Target (a baseplate assembly protein from Campylobacterales, possibly one domain of it): MMKSIYLNSSSNTKFFSASEQESFNRILSTNLGSRVVRPYFGSELYTLIDGNMDDEWRLKFKKFTLEAFYDENHIPWDKRLNPSGVNITKLNATKNEVYTSIDFDKYSVETLMGGF

Starting nanobody (VHH): EVQLLESGGGLVQAGDSLRLSCAASGRSSLLVAYGWFRQAPGKEREFVAAILGASGKTYYADSVKGRFTISRDNAKNTVYLQMNSLKPEDTAIYYCAAAEFIASGAIYYPEGYQYWGQGTQVTVSS

Here is the predicted structure of the unmutated complex.
């Protein structure tokens, strides 16, 4: 019998390869210089740079952050990075920084997004 | 890119205290998590402590709980490891690690972190 029971410690664990890390950083760059290749690919994050961080802003942030991972036909730019949701875990309006949780099928990723 | 520089290591006696510092420079304002790991001669690198930037939540290996405290000074982009009641078993090279993004559950593992310091030696004599 080859069925073995192992503790599913990987249900919230992901180790990113170097190429996955680079892809993640490219997709989520809000500093705009690295976005020349795809300035309008279904994400309008750049429109949030000078906005007030109110309820509408936060809803747009979550929507636009999720959309950054997909093209205009809702196909992932990188099939290894196909999130299902985005949450704001902490918003620092004084520094224009957003602590962000990005939900994938088996794990979530915390990251800090700035430049707004 | 981010650079991490540990300091504060040295030779101490069992029962003493020591405070390690890890200064982050470069694009360090985008870091979301910091960790301390250690490696004794002939052993694998092991988790010591971590702090998550959003919540400030801290995590500790069982072997150091109650003796070690991780803290962060956001103004200085510096993370500290206060080590009290040191034992000879704490002798190791201590490494600071940091992440711009980290998956849940990966905070305990070296593979969860993107940036590493050079390490600082801590030696505890009996």
């Amino acid at each position: 019998m080859m069925k073995s029971i192992y503790l599913n410690s990987s249900s919230n664990t992901k180790f990113f390869s170097a190429s996955e890390q680079e892809s993640f950083n490219r997709i989520l760059s809000t500093n705009l210089g690295s976005r020349v290749v795809r300035p309008y690919f279904g994400s309008e994050l750049y429109t949030l740079i000078d906005g007030n961080m109110d309820d509408e802003w936060r809803l747009k942030f979550k929507k636009f952050t999720l959309e950054a991972f997909y093209d205009e036909n809702h196909i992932p730019w990188d099939k290894r990075l196909n999130p299902s949701g985005v949450n704001i875990t902490k918003l620092n309006a004084t520094k224009n920084e957003v602590y962000t949780s990005i939900d994938f099928d088996k794990y979530s990723v915390e990251t800090l997004m700035g430049g707004f | 890119e981010v650079q991490l520089l540990e300091s504060g290591g040295g030779l101490v006696q069992a029962g003493d205290s020591l405070r390690l510092s890890c200064a982050a420079s470069g694009r360090s304002s985008l870091l979301v998590a910091y960790g301390w790991f250690r490696q004794a001669p002939g052993k694998e690198r092991e988790f010591v402590a971590a702090i998550l930037g959003a919540s400030g939540k801290t995590y500790y290996a069982d072997s150091v709980k109650g003796r070690f405290t991780i803290s962060r000074d956001n103004a200085k982009n510096t993370v500290y490891l206060q080590m009290n009641s040191l034992k000879p078993e704490d002798t190791a090279i201590y490494y600071c690690a940091a992440a711009e993004f980290i998956a849940s559950g990966a905070i305990y593992y070296p593979e969860g972190y993107q940036y590493w310091g050079q390490g600082t030696q801590v030696t505890v004599s009996s």

The site combines a target helix bearing Q21, F24 and N25, strands carrying Y99 and S108 through L112, and loop residues T13 to F16 and Y107. The nanobody engages it mainly through CDR3, where F101 lies among target F16, Q21, F24, V109 and T111, and I102 and S104 pair backbones with target E110 and S108. Nanobody A106, Y109 and E111 rest on target F15, while V32 (CDR1) and A54 (CDR2) meet target Y99.

All structures and binding effects here are computed, and none has been measured. Numbering runs sequentially along each chain, without an antibody scheme. Each step modifies the template, meaning the best design so far.

## Step 1: A54Q/A103L

A54Q/A103L underperforms badly in silico. The two alanines sit against target Y99 and K14 respectively, and the variant has no reliable pose. Either larger side chain may crowd its site.

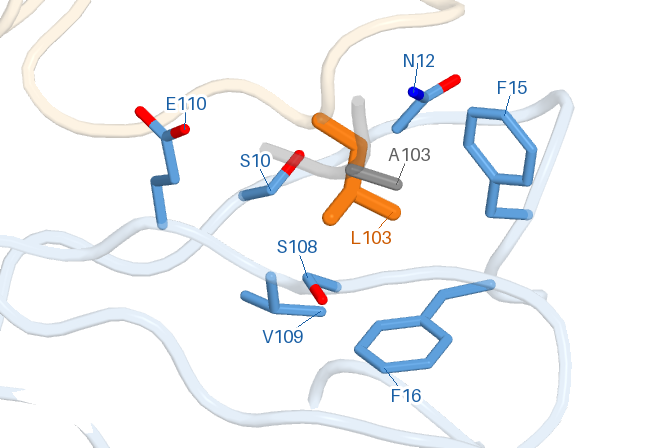
A103L near target F15, F16 and S108, with the old side chain gray, the new one orange and target residues blue. Each close-up shows one of several predicted models, with close polar atoms joined by dashes; the text follows the consensus of the predictions, so the two can differ.

## Step 2: Y108G

Predicted affinity is lower with Y108G. Nanobody Y108 has no consistent target contact, yet the pose becomes uncertain without it. Perhaps its ring supports CDR3, or glycine makes the loop too flexible.

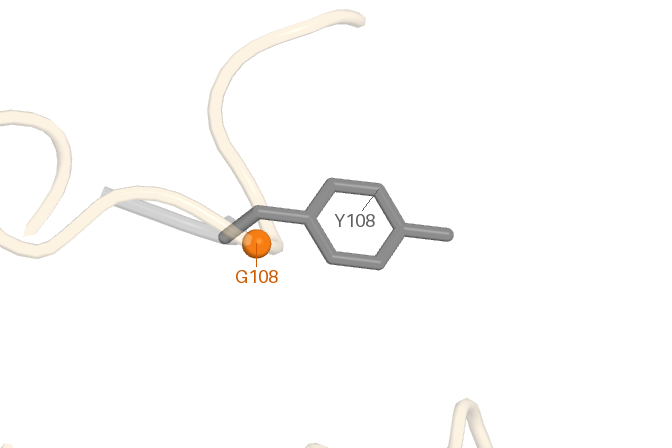
Y108G, with no target residue near enough to draw.

## Step 3: F101Y/G105A

F101Y/G105A gives much lower predicted affinity, and the binder cannot be placed convincingly. One change adds a hydroxyl to the ring nestled by target F16 and F24. The other adds a methyl where CDR3 skims target N12 and T13. This pair cannot show which matters.

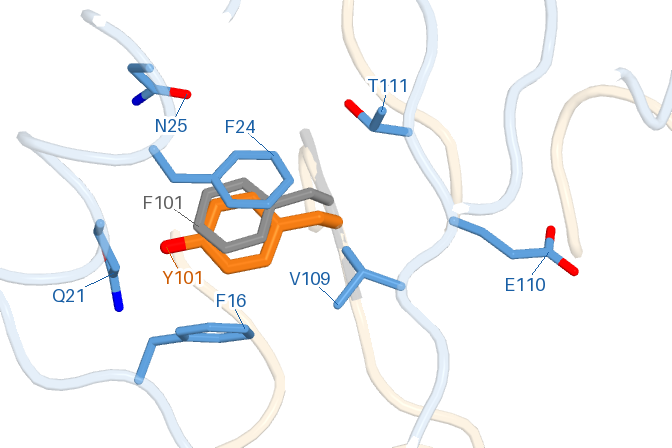
F101Y overlaid on the template pose, among target F16, Q21, F24 and T111.

## Step 4: L31I/A103I

L31I/A103I falls far short of the template in silico, with no dependable pose. CDR1's L31 only grazes target L112, while A103 meets target K14. Both attempts with a four-carbon side chain at 103 lose ground, which hints at limited room, though each includes another change.

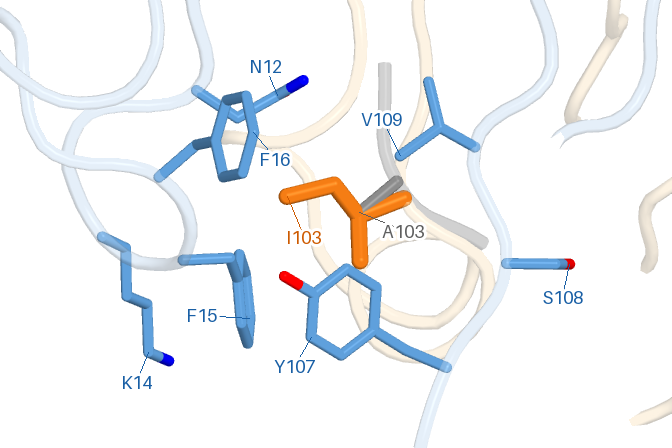
A103I beside target K14, F16 and Y107.

## Step 5: F101L/Y109R

With F101L/Y109R, predicted affinity drops steeply and the pose is unresolved. Two aromatic rings go at once, one from the pocket by target F24 and one from target F15. Either loss could be responsible.

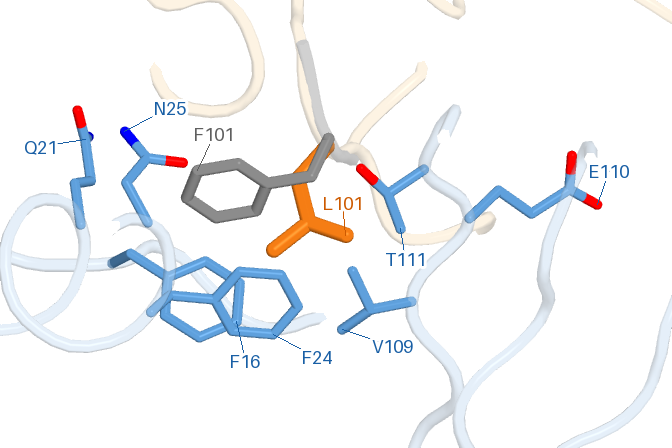
F101L overlaid on the template pose, near target F16, F24 and V109.

## Step 6: F101Y

F101Y alone underperforms by a wide margin in silico, again without a trustworthy pose. It is therefore enough to explain step 3. The pocket by target F16, Q21 and F24 may lack room or a suitably placed partner for the hydroxyl.

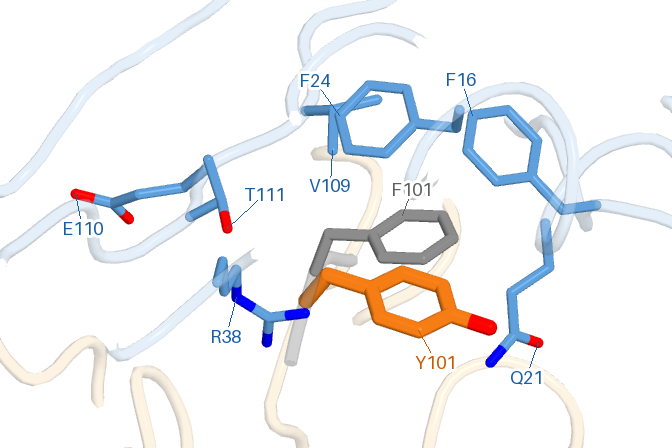
F101Y with target F16, Q21, F24 and R38.

## Step 7: G53L/F101N

G53L/F101N outperforms the template in silico and replaces it. In CDR2, L53 packs against target Y99, which glycine only brushed. N101 keeps contact with target Q21 and F24, gives up the packing on F16 and V109, and hydrogen-bonds to N25 and T111. Nanobody E100 loses its backbone hydrogen bond to target T111.

The pocket has polar groups that a short amide can apparently satisfy and phenylalanine cannot. The added leucine packing is also a plausible source of the gain, so neither change gets sole credit.

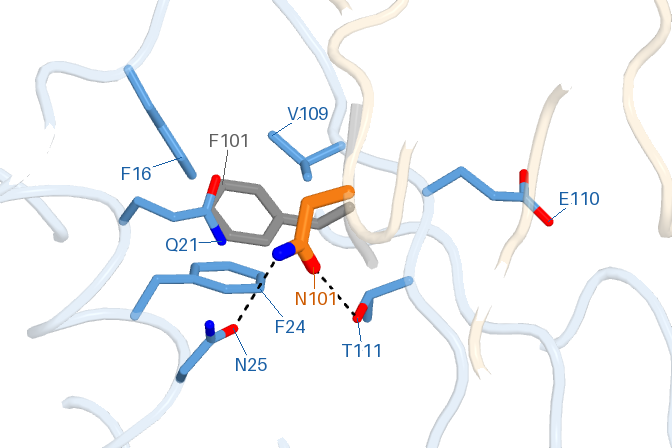
F101N among target Q21, F24, N25 and T111.

## Step 8: I102T/Y109F

Predicted affinity is far lower for I102T/Y109F, and no clear pose emerges. I102 pairs with target E110 through backbone atoms that threonine also has, and phenylalanine retains the ring that meets target T13 and F15. The contacts do not explain this result.

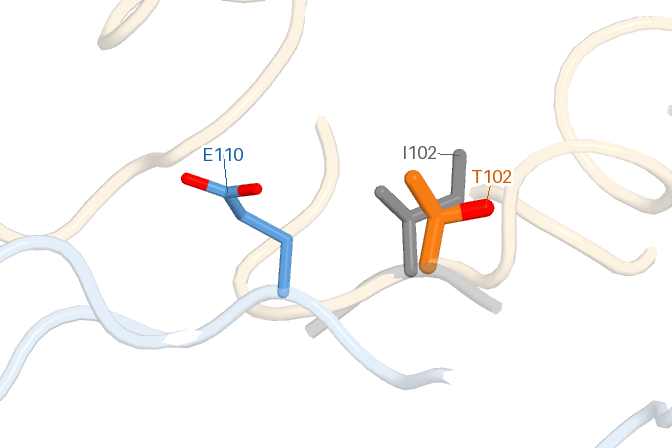
I102T overlaid on the template pose, beside target E110.

## Step 9: L30K

L30K performs about level with the template in silico and is not kept. Packing on target L112 fades to a light touch, while nanobody A54 gains contact with target K90. Either these offset each other or this CDR1 contact matters little.

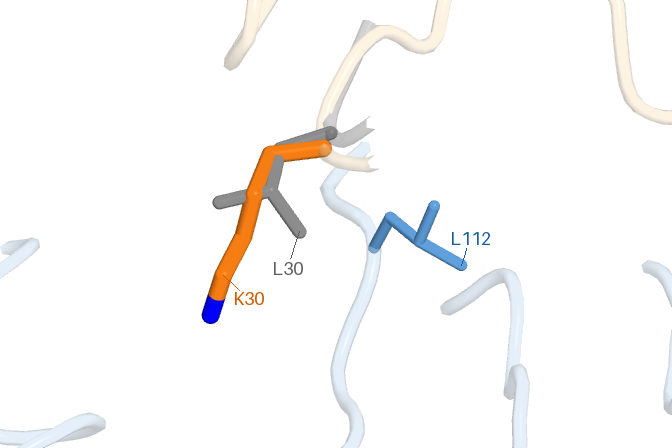
L30K next to target L112.

## Step 10: N101D

N101D sharply lowers predicted affinity and leaves the pose in doubt. Aspartate has nearly the shape of asparagine, but is charged and cannot donate a side-chain hydrogen bond. That likely disrupts the pairing with target N25 and T111 and puts a poorly compensated charge beside F24.

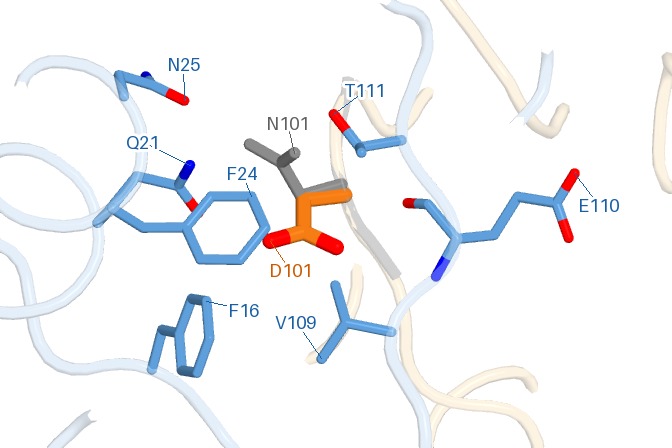
N101D overlaid on the template pose, near target F24, N25 and T111.

## Step 11: L52S/I102L

Predicted affinity is higher with L52S/I102L, which becomes the template. CDR2 position 52 has no stable target contact before or after, and L102 keeps the backbone pairing with target E110. The contacts leave the gain unexplained, though either change might help the loops settle.

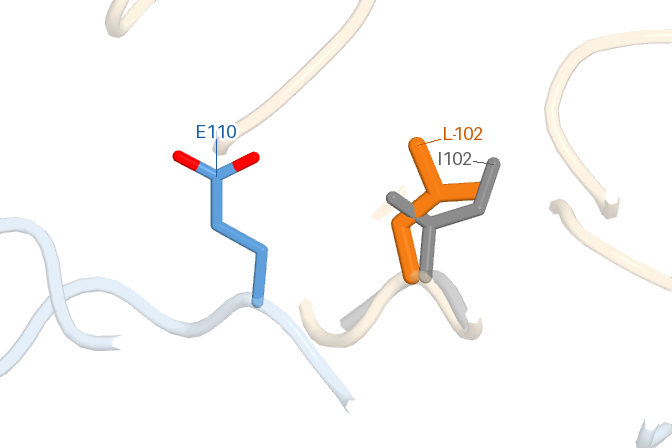
I102L alongside target E110.

## Step 12: A103V

A103V outperforms the template in silico and is carried forward. Alanine packs only against target K14, whereas valine also reaches F16 and Y107. Two extra methyl groups seem to fill a hydrophobic recess that leucine and isoleucine may have overfilled, although those were tried in pairs on the starting design.

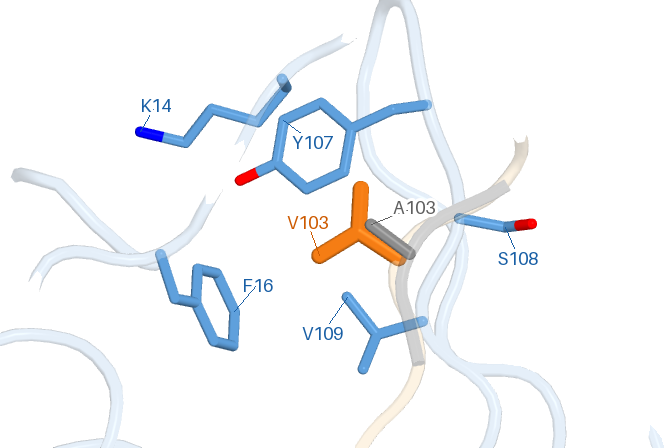
A103V against target K14, F16 and Y107.

## Step 13: L31F/N101G

L31F/N101G heavily underperforms in silico. F31, like leucine, only skims target Y99 and L112. G101 loses the hydrogen bonds to target N25 and T111 and the packing on F24. The binder shifts, and new hydrogen bonds from its E100 backbone to target T111 and from its Q114 to target Q21 do not compensate. The emptied pocket is the likelier cause.

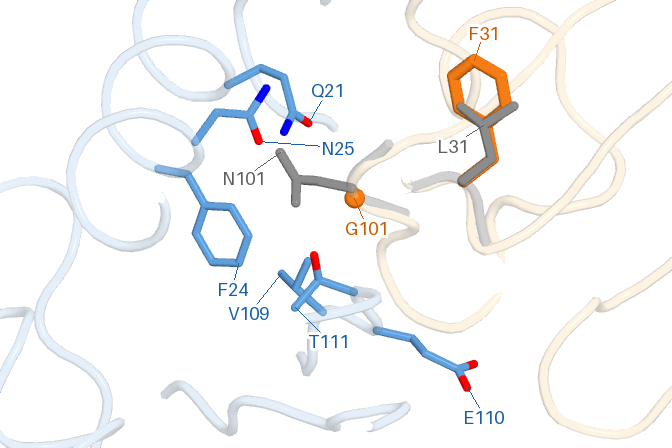
N101G from the L31F/N101G variant, near target Q21, F24, N25 and T111.

## Step 14: N101R/Y109L

For N101R/Y109L, predicted affinity is much lower, with no credible pose. Arginine is probably too long to reproduce asparagine's bonds to target N25 and T111, and leucine removes the ring against target F15. Their effects cannot be separated.

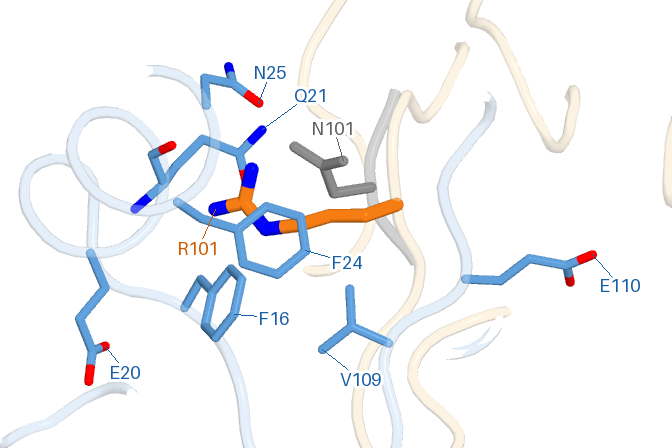
N101R overlaid on the template pose, near target E20, Q21, F24 and N25.

## Step 15: L30A/G112N

L30A/G112N underperforms the template in silico. Nanobody positions 30 and 112 still only brush target L112 and F15, respectively, and a faint contact with target T30 disappears. N101 gains packing on target V109, and Q114 hydrogen-bonds to target Q21. These contacts do not account for the decline, but CDR3 may need glycine's backbone freedom.

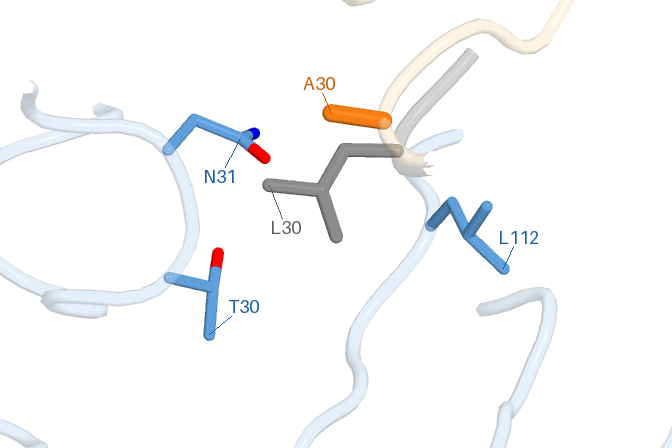
L30A near target T30, N31 and L112.

## Step 16: V103A/Y109R

Predicted affinity falls far with V103A/Y109R. Alanine keeps target K14 but loses F16 and Y107, reversing step 12. R109 still lies on target F15, yet the drop exceeds valine's earlier gain, suggesting that arginine is a poor substitute for the ring.

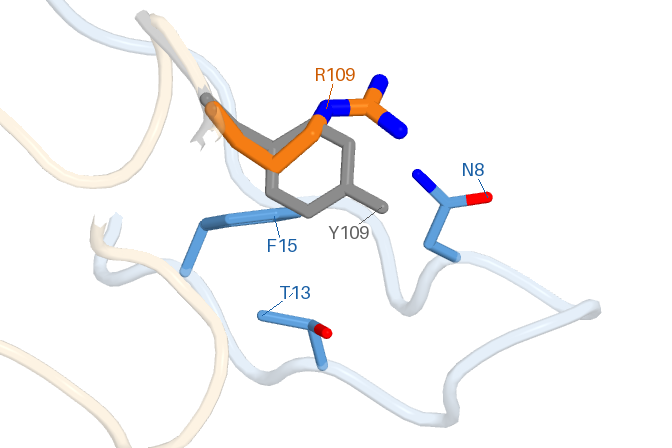
Y109R near target N8, T13 and F15.

## What the predictions favor

The best design is the template from step 12, carrying L52S/G53L/F101N/I102L/A103V. It far outperforms the start in silico and has a confidently modelled interface.

Final nanobody: EVQLLESGGGLVQAGDSLRLSCAASGRSSLLVAYGWFRQAPGKEREFVAAISLASGKTYYADSVKGRFTISRDNAKNTVYLQMNSLKPEDTAIYYCAAAENLVSGAIYYPEGYQYWGQGTQVTVSS

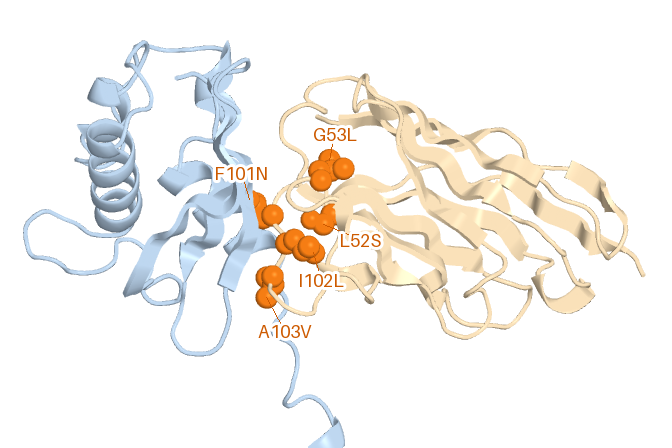
The final complex, with the target pale blue, the nanobody pale orange and side chains that differ from the start as orange spheres.

The predictions favor a CDR3 that pairs with the target strand, with L102 and S104 bonding to the backbones of target E110 and S108. At nanobody position 101, they favor a short, neutral amide that reaches target N25 and T111 while resting on Q21 and F24. At 103, valine suits the recess formed by target K14, F16 and Y107. Nanobody A106, Y109 and E111 cover target F15, while V32, L53 and A54 supply nonpolar packing on target Y99. S52, L53, N101 and L102 all arrived in pairs, so their individual gains remain uncertain.

The clearest things to avoid are tyrosine or aspartate at nanobody position 101 and glycine at 108, each of which lowers predicted affinity on its own. Evidence from paired changes also argues against leucine, glycine or arginine at 101, side chains larger than valine at 103, and replacing Y109.